# Shaping a Nanobody Against Ubiquitin-Conjugating Enzyme E2 C

Our starting design is a nanobody of 126 residues that sits against a helix and a neighbouring strand and loop of its target, ubiquitin-conjugating enzyme E2 C. All structures and binding effects here are inferred by computation, not observed in experiments.

Target sequence: MASPNRNPAATSVAVASKGAEPSGGAARGPVGKRLQQELVTLMMSGDKGISAFPESGNLFKWVGTTHGAAGTVYEDLRYKLSLEFPSGYPYNAPTVKFLTPCYHPNVDTQGNICLDILKDKWTAVYDVRTILLSIQSLLGEPNVDSPLNTHAAELWKNPTAFKKYLQETYSKQVSSQEP

Starting design: QVQLVESGGGLVQAGGSLRLSCAASGRSFRVFLMGWYRQAPGKQRELVAAILSGGLIFYGDFVKGRFTISRGNAKNTVYLQMNSLSVEDTAVYYCAAIVTEDDDDDDDDDDVYDYWGQGTQVTVSS

Co-folded model of the target and the binder:
Amino acid sequence: MASPNRNPAATSVAVASKGAEPSGGAARGPVGKRLQQELVTLMMSGDKGISAFPESGNLFKWVGTTHGAAGTVYEDLRYKLSLEFPSGYPYNAPTVKFLTPCYHPNVDTQGNICLDILKDKWTAVYDVRTILLSIQSLLGEPNVDSPLNTHAAELWKNPTAFKKYLQETYSKQVSSQEP
Amino acid sequence: QVQLVESGGGLVQAGGSLRLSCAASGRSFRVFLMGWYRQAPGKQRELVAAILSGGLIFYGDFVKGRFTISRGNAKNTVYLQMNSLSVEDTAVYYCAAIVTEDDDDDDDDDDVYDYWGQGTQVTVSS
Repeated sequence: MASPNRNPAATSVAVASKGAEPSGGAARGPVGKRLQQELVTLMMSGDKGISAFPESGNLFKWVGTTHGAAGTVYEDLRYKLSLEFPSGYPYNAPTVKFLTPCYHPNVDTQGNICLDILKDKWTAVYDVRTILLSIQSLLGEPNVDSPLNTHAAELWKNPTAFKKYLQETYSKQVSSQEP
Repeated sequence: QVQLVESGGGLVQAGGSLRLSCAASGRSFRVFLMGWYRQAPGKQRELVAAILSGGLIFYGDFVKGRFTISRGNAKNTVYLQMNSLSVEDTAVYYCAAIVTEDDDDDDDDDDVYDYWGQGTQVTVSS
């Protein structure tokens, strides 16, 4: 099916009556204006190692990128993230997941992220820039007391072994996905 | 309602060039973003290049300086100059726009919509 107009990410438009659809593709006055402003601000800030854009063509669904910070085991690794903005944004947090497989104590195999600012500590003054910088920081400073990945949390105790396993799995999983 | 019309695709040899164009037309709209996305068989759609109303430009990582997006003299027209094409650039290229449209409501903000062209095939032979 050709969809020359409105192409929400993936095929969700074909079932427009589903109640579980994330926000996107539909008109959203104040939320849309806020997200336009955030995109401009992010592009002008020039922060190294982070970026994001509505790569699905849907202003309410972006793909972000963050690089591992220098001096951490994640140095030079790149990760893509999905960001989906609900209709209650910015008073409700966006849904943020890793698209690039990420071996980390606070990330599960489905890309879900355990980070307080994405849930209990979310506040409307945060924005995409804050989210991406916070995730970059989390990569180097995991919360090992409440892991989503217990294997990664245990291996974190041995940084040399962690880095080796991380590099091997990143090379296999990410290189095979990217042409 | 907004309509996007693309042109400029086709078959080209590796190392060659193509220029894509896209024009947006309709009533009562303003363009926030126009650009190009592409999708190869079996792959996810990915951003190629986009230009915002204020002139800011964003390129996908794979572009690496080979493509240039620009505005045309005609209102709401963008071009994608594609140089140094390789087989990996073979895909359907879609023009996309994020626009604001005036509506009949009394709210303070216009509604935001995304629109897509029908796509144009770019095929790079080795």

Numbering runs sequentially along each chain, not by an antibody scheme. The binder's Phe32, in CDR1, lies against Gln36, Leu39 and Val40 of the target helix. Its CDR2 residues Leu52, Leu56 and Phe58 gather around target Met43, and several of its side chains, including Leu33 and Ala50, meet target Phe53. Binder Tyr37, Asp114 and Trp116 touch the target loop at Gly57.

Each variant is made from, and compared with, the parent sequence, meaning the best design so far. Every swap is in the binder.

## Variant 1

Problem: Is the binder worse after swapping tyrosine 113 to leucine and aspartate 114 to phenylalanine?

Solution: No, it is predicted to bind better. In CDR3, Tyr113 has no steady partner, whereas Leu113 meets target Ala26. As the pose shifts, Phe114 keeps the aspartate's contact with target Gly57, adds Gly24, and forms backbone hydrogen bonds with Ser23 and Gly25. Glycines leave the backbone exposed, which may suit a flat ring, but neither swap can take sole credit. Both are carried forward.

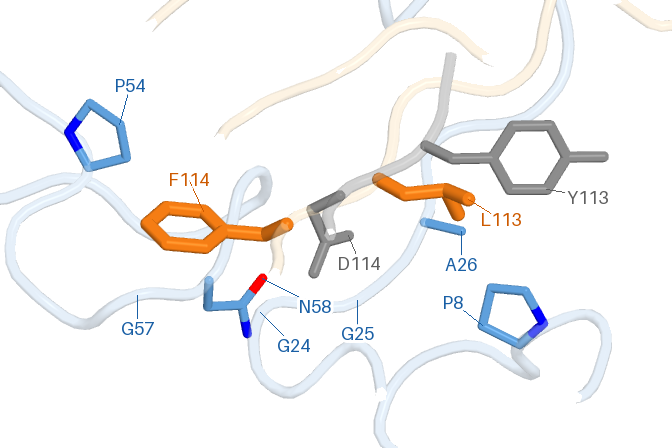
Aspartate 114 to phenylalanine and tyrosine 113 to leucine, with old side chains gray, new ones orange, and target residues including Gly24, Ala26 and Gly57 blue. In every panel, a dashed line is a polar contact in that particular model; the text follows the consensus of the predictions, so the two can differ.

## Variant 2

Problem: Does phenylalanine 32 to lysine strengthen or weaken the complex?

Solution: It greatly weakens the modelled complex. Phe32 spans target Gln36, Leu39 and Val40, while lysine only grazes Gln36. A flexible, charged chain is probably poor cover for this largely nonpolar patch. Binder Asp61 also loses its salt bridge to target Arg78. We keep the parent sequence.

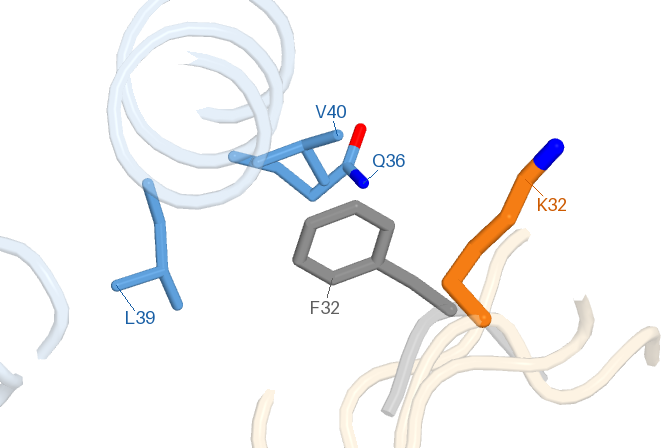
Phenylalanine 32 to lysine, beside target Gln36, Leu39 and Val40.

## Variant 3

Problem: Might leucine 52 to phenylalanine make this a weaker binder?

Solution: Not weaker; it is predicted to be stronger, in fact. In the parent sequence, Leu52 touches only target Met43. Phenylalanine also reaches Leu39, Val40 and Phe53, suggesting that the larger ring better fills the hydrophobic space between helix and strand. The swap is kept.

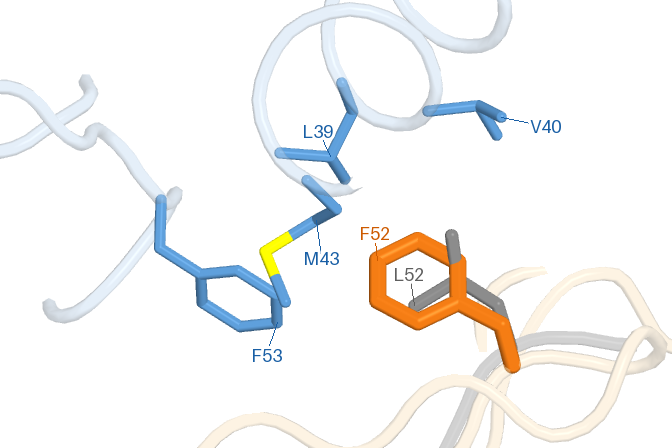
Leucine 52 to phenylalanine, with target Leu39, Val40, Met43 and Phe53.

## Variant 4

Problem: With alanine 50 to tryptophan and aspartate 111 to tryptophan, does the binder gain or lose affinity?

Solution: It loses a great deal of predicted affinity. In CDR2, Ala50 rests against target Phe53, but Trp50 meets Met43 instead. In CDR3, Trp111 lies along target Ala26, Ala27 and Arg28, giving up the aspartate's salt bridge to Arg28. The pose shifts. Crowding, the lost charge pair or both could be responsible, and neither swap is kept.

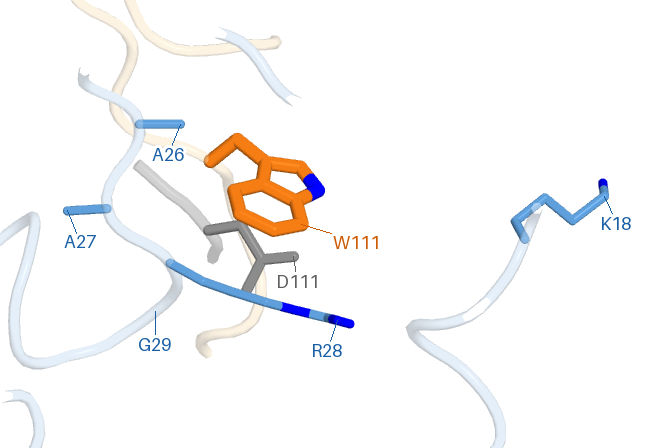
Aspartate 111 to tryptophan, near target Ala26, Ala27 and Arg28.

## Variant 5

Problem: Are leucine 33 to methionine and phenylalanine 114 to asparagine tolerated without loss of affinity?

Solution: No, computed affinity falls sharply. In the parent sequence, Leu33 touches target Phe53, and Phe114 nestles among target Gly24, Pro54, Gly57, Asn58 and Leu59. The variant cannot be placed reliably, so we have no new contacts to explain the loss. Removing the ring is a plausible cause, but the methionine may contribute. The parent sequence stands.

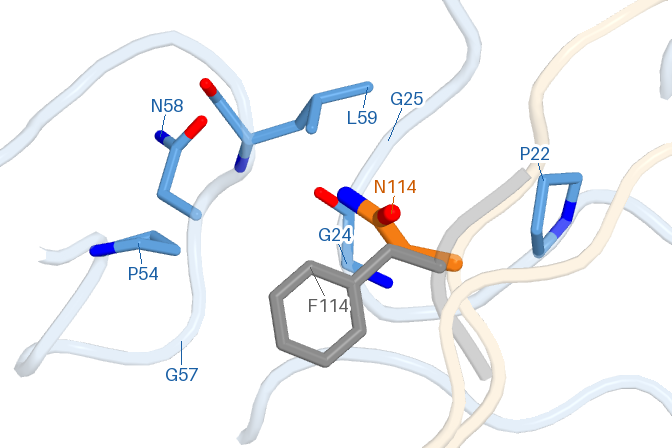
Phenylalanine 114 to asparagine, laid onto the parent's pose near target Gly24, Pro54 and Leu59.

## Variant 6

Problem: After phenylalanine 58 to histidine and phenylalanine 114 to asparagine, does the binder attach better?

Solution: No, it is expected to attach less well. His58 keeps the contacts with target Met43 and Phe53 and adds a hydrogen bond to Glu55. In a shifted pose, Asn114 bonds to the backbone of target Gly57 but lacks the phenylalanine's broad packing and its backbone pairing with Ser23 through Gly25. That suggests position 114 as the source of the loss, without isolating it. We set this variant aside.

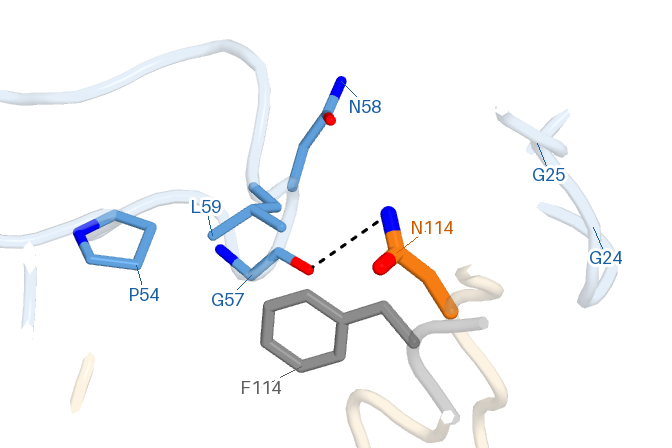
Phenylalanine 114 to asparagine, with target Gly24, Gly57 and Leu59.

## Variant 7

Problem: Is the binder worse than the parent sequence after phenylalanine 32 to valine?

Solution: Yes, it is predicted to bind far worse. Valine retains target Gln36 but not Leu39 or Val40. The pose moves, and binder Tyr37 loses its packing against target Glu55 and Gly57. Being hydrophobic is apparently not enough without the ring's reach. Phe32 stays.

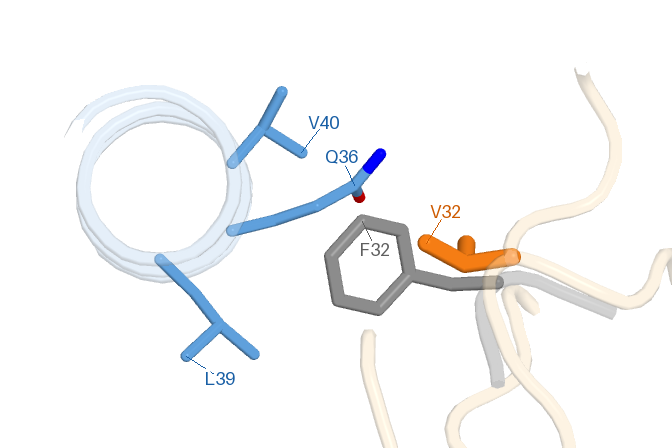
Phenylalanine 32 to valine, beside target Gln36, Leu39 and Val40.

## Variant 8

Problem: Does isoleucine 57 to proline strengthen or weaken the complex?

Solution: It severely weakens the computed complex. Ile57, in CDR2, merely brushes target Met43, and proline has no steady contact, so direct contacts explain little. Proline restricts the backbone and lacks an amide hydrogen, which might distort CDR2 and account for the shift in pose. Ile57 stays.

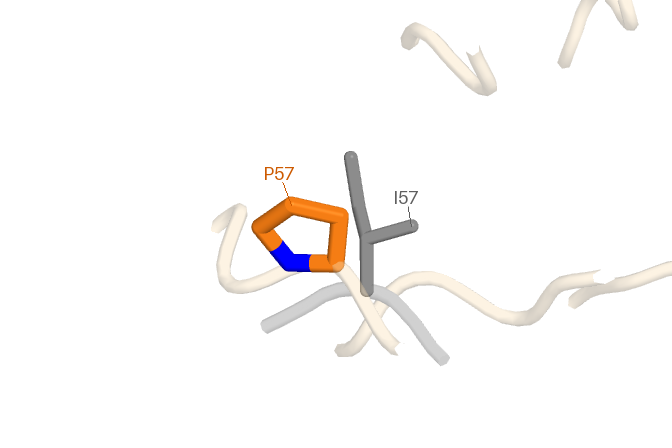
Isoleucine 57 to proline, with no target residue close enough to draw.

## Variant 9

Problem: Would aspartate 110 to lysine, together with phenylalanine 114 to leucine, make a weaker binder?

Solution: Yes, a much weaker one, by prediction. Asp110 only skims target Ala27 and Gly29, whereas Phe114 is extensively engaged. No trustworthy pose emerges for the variant. Leucine may be a poor substitute for a flat ring, but we cannot separate that from the charge reversal. Both swaps are dropped.

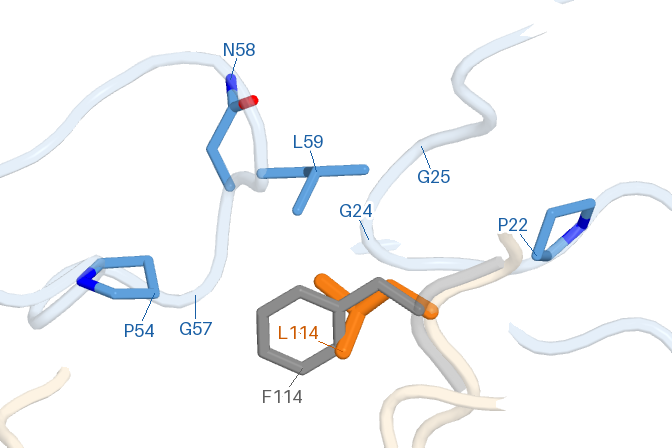
Phenylalanine 114 to leucine, laid onto the parent's pose near target Gly24, Pro54 and Leu59.

## Variant 10

Problem: Does the phenylalanine 32 to threonine variant gain or lose affinity?

Solution: It loses predicted affinity heavily. Threonine touches target Gln36 and hydrogen-bonds to it, but lets go of Leu39 and Val40. The polar bond seems unable to repay the lost hydrophobic contact. The parent sequence is unchanged.

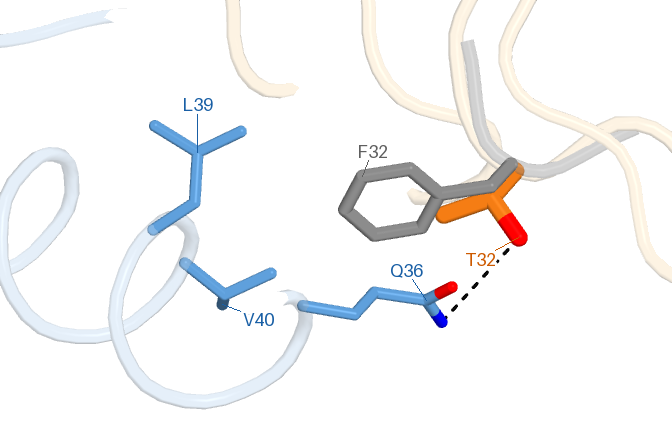
Phenylalanine 32 to threonine, beside target Gln36, Leu39 and Val40.

## Variant 11

Problem: Is phenylalanine 114 to histidine tolerated without loss of affinity?

Solution: No, the modelled loss is large. Phe114 bridges the target segments around Gly24 and Gly57, while the histidine variant has no dependable placement. This swap isolates position 114 and suggests that a smaller, more polar ring cannot do the same job. Phe114 stays.

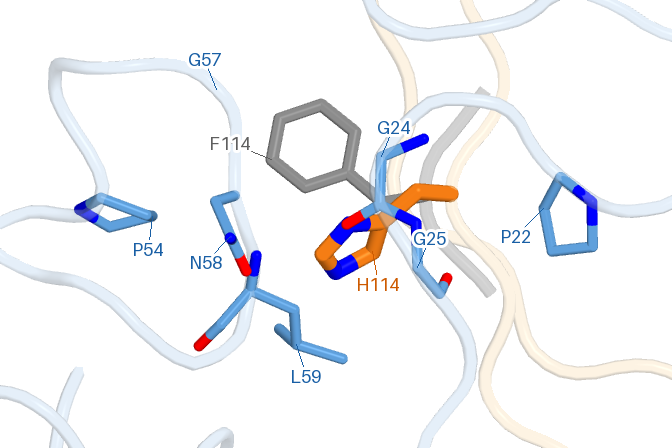
Phenylalanine 114 to histidine, laid onto the parent's pose near target Gly24, Gly57 and Leu59.

## Variant 12

Problem: Can you say whether the binder attaches better after phenylalanine 58 to histidine alone?

Solution: Yes, it is predicted to attach better. Histidine preserves the contacts with target Met43 and Phe53 and adds a hydrogen bond to Glu55, which phenylalanine's ring cannot supply. A polar ring probably suits this border between nonpolar and charged surface. The result also implicates Asn114 in the loss seen in variant 6. His58 joins the parent sequence.

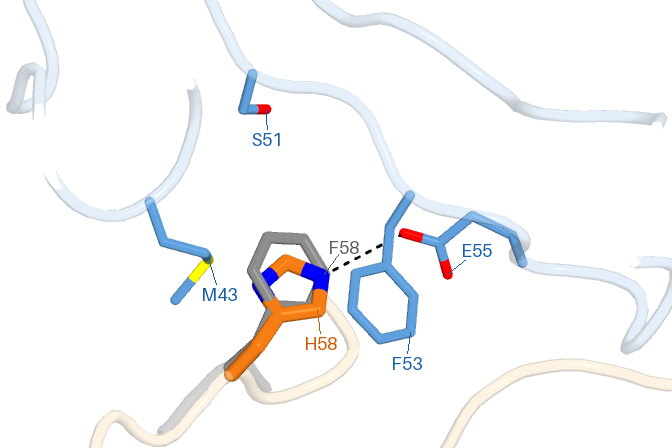
Phenylalanine 58 to histidine, with target Met43, Phe53 and Glu55.

## Variant 13

Problem: Is the binder worse after valine 112 to lysine?

Solution: Yes, its computed binding is far worse. Val112, in CDR3, pairs its backbone with target Ala27 and rests against Gly32 and Gln36, whereas lysine holds no steady contact. The pose shifts, and binder Asp111 loses its salt bridge to target Arg28. A long, charged chain may fit poorly so close to the helix. Val112 stays.

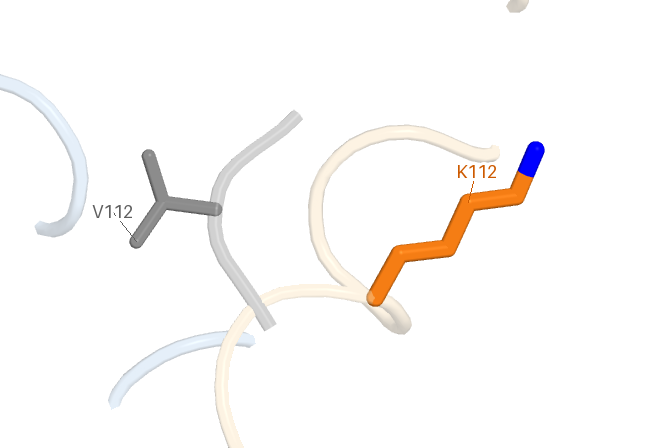
Valine 112 to lysine, with the old binder laid onto the new pose and no target residue close enough to draw.

## Variant 14

Problem: Do isoleucine 98 to tyrosine and valine 112 to phenylalanine strengthen or weaken the complex?

Solution: They are predicted to weaken it greatly. In CDR3, Ile98 hardly reaches target Leu59, while Tyr98 meets Phe53, Pro54 and Leu59. Phe112 keeps valine's contacts and adds target Leu35 and Leu59. Yet binder Phe32 loses target Leu39, and binder Tyr37 loses its packing against target Glu55 and Gly57. The added bulk may win local contacts at the expense of the wider fit. Neither swap is kept.

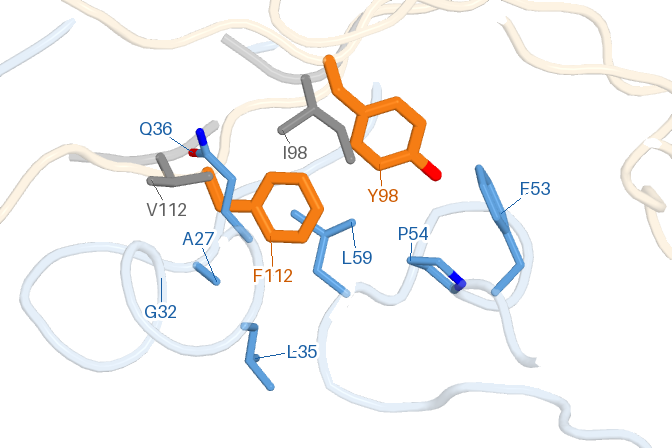
Valine 112 to phenylalanine and isoleucine 98 to tyrosine, with target Leu35, Gln36, Phe53 and Leu59.

## Variant 15

Problem: Might phenylalanine 32 to isoleucine and leucine 33 to phenylalanine make a weaker binder?

Solution: Yes, a far weaker binder is predicted. Ile32 holds only target Gln36. Phe33 keeps target Phe53 and adds Leu39 and Met43, but binder Leu47 loses its backbone bond to target Glu55. A ring next door apparently does not replace the one at 32, though either swap could do harm. Both are dropped.

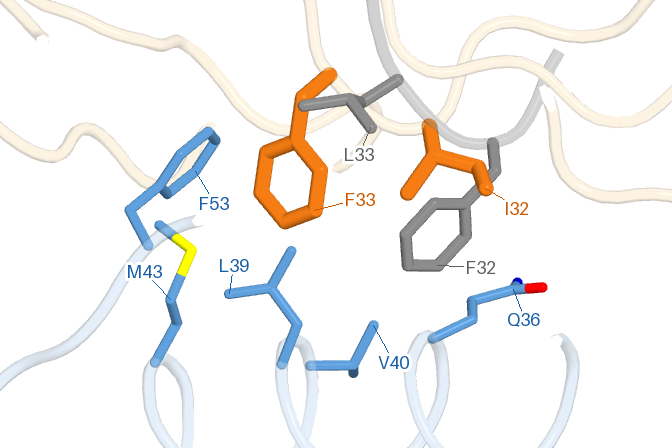
Phenylalanine 32 to isoleucine and leucine 33 to phenylalanine, with target Gln36, Leu39, Met43 and Phe53.

## What this target wants

The best design overall is variant 12, predicted to bind far better than the start. It carries leucine 52 to phenylalanine, phenylalanine 58 to histidine, tyrosine 113 to leucine and aspartate 114 to phenylalanine.

Final design: QVQLVESGGGLVQAGGSLRLSCAASGRSFRVFLMGWYRQAPGKQRELVAAIFSGGLIHYGDFVKGRFTISRGNAKNTVYLQMNSLSVEDTAVYYCAAIVTEDDDDDDDDDDVLFYWGQGTQVTVSS

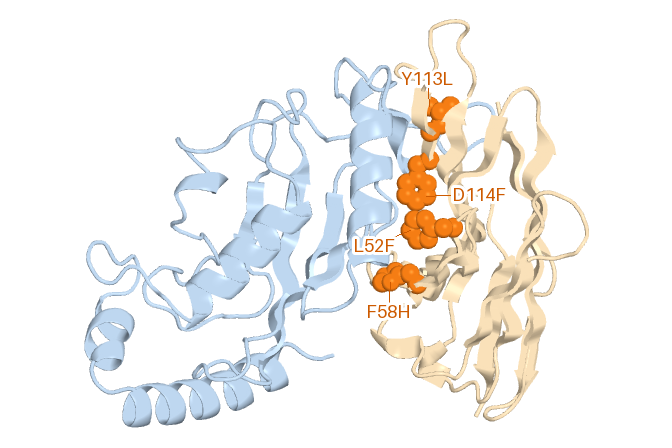
The whole final complex, with the target pale blue, the binder pale orange, and side chains that differ from the start as orange spheres.

The predictions favor phenylalanine at binder position 32, across target Leu39 and Val40; at 52, against Met43 and Phe53; and at 114, between Gly24 and the Pro54 to Leu59 loop. At binder position 58 they favor histidine, which packs while bonding to target Glu55.

The favored design also keeps a small Ala50, a compact Val112 and an acidic Asp111 facing target Arg28, with Leu113 against target Pro22 and Ala26. Of those binder positions, only 112 is tested alone.

The predictions argue against smaller or more polar replacements at binder positions 32 and 114, proline at 57 and lysine at 112. They also discourage pairs of bulky swaps that gain contacts locally while loosening those elsewhere.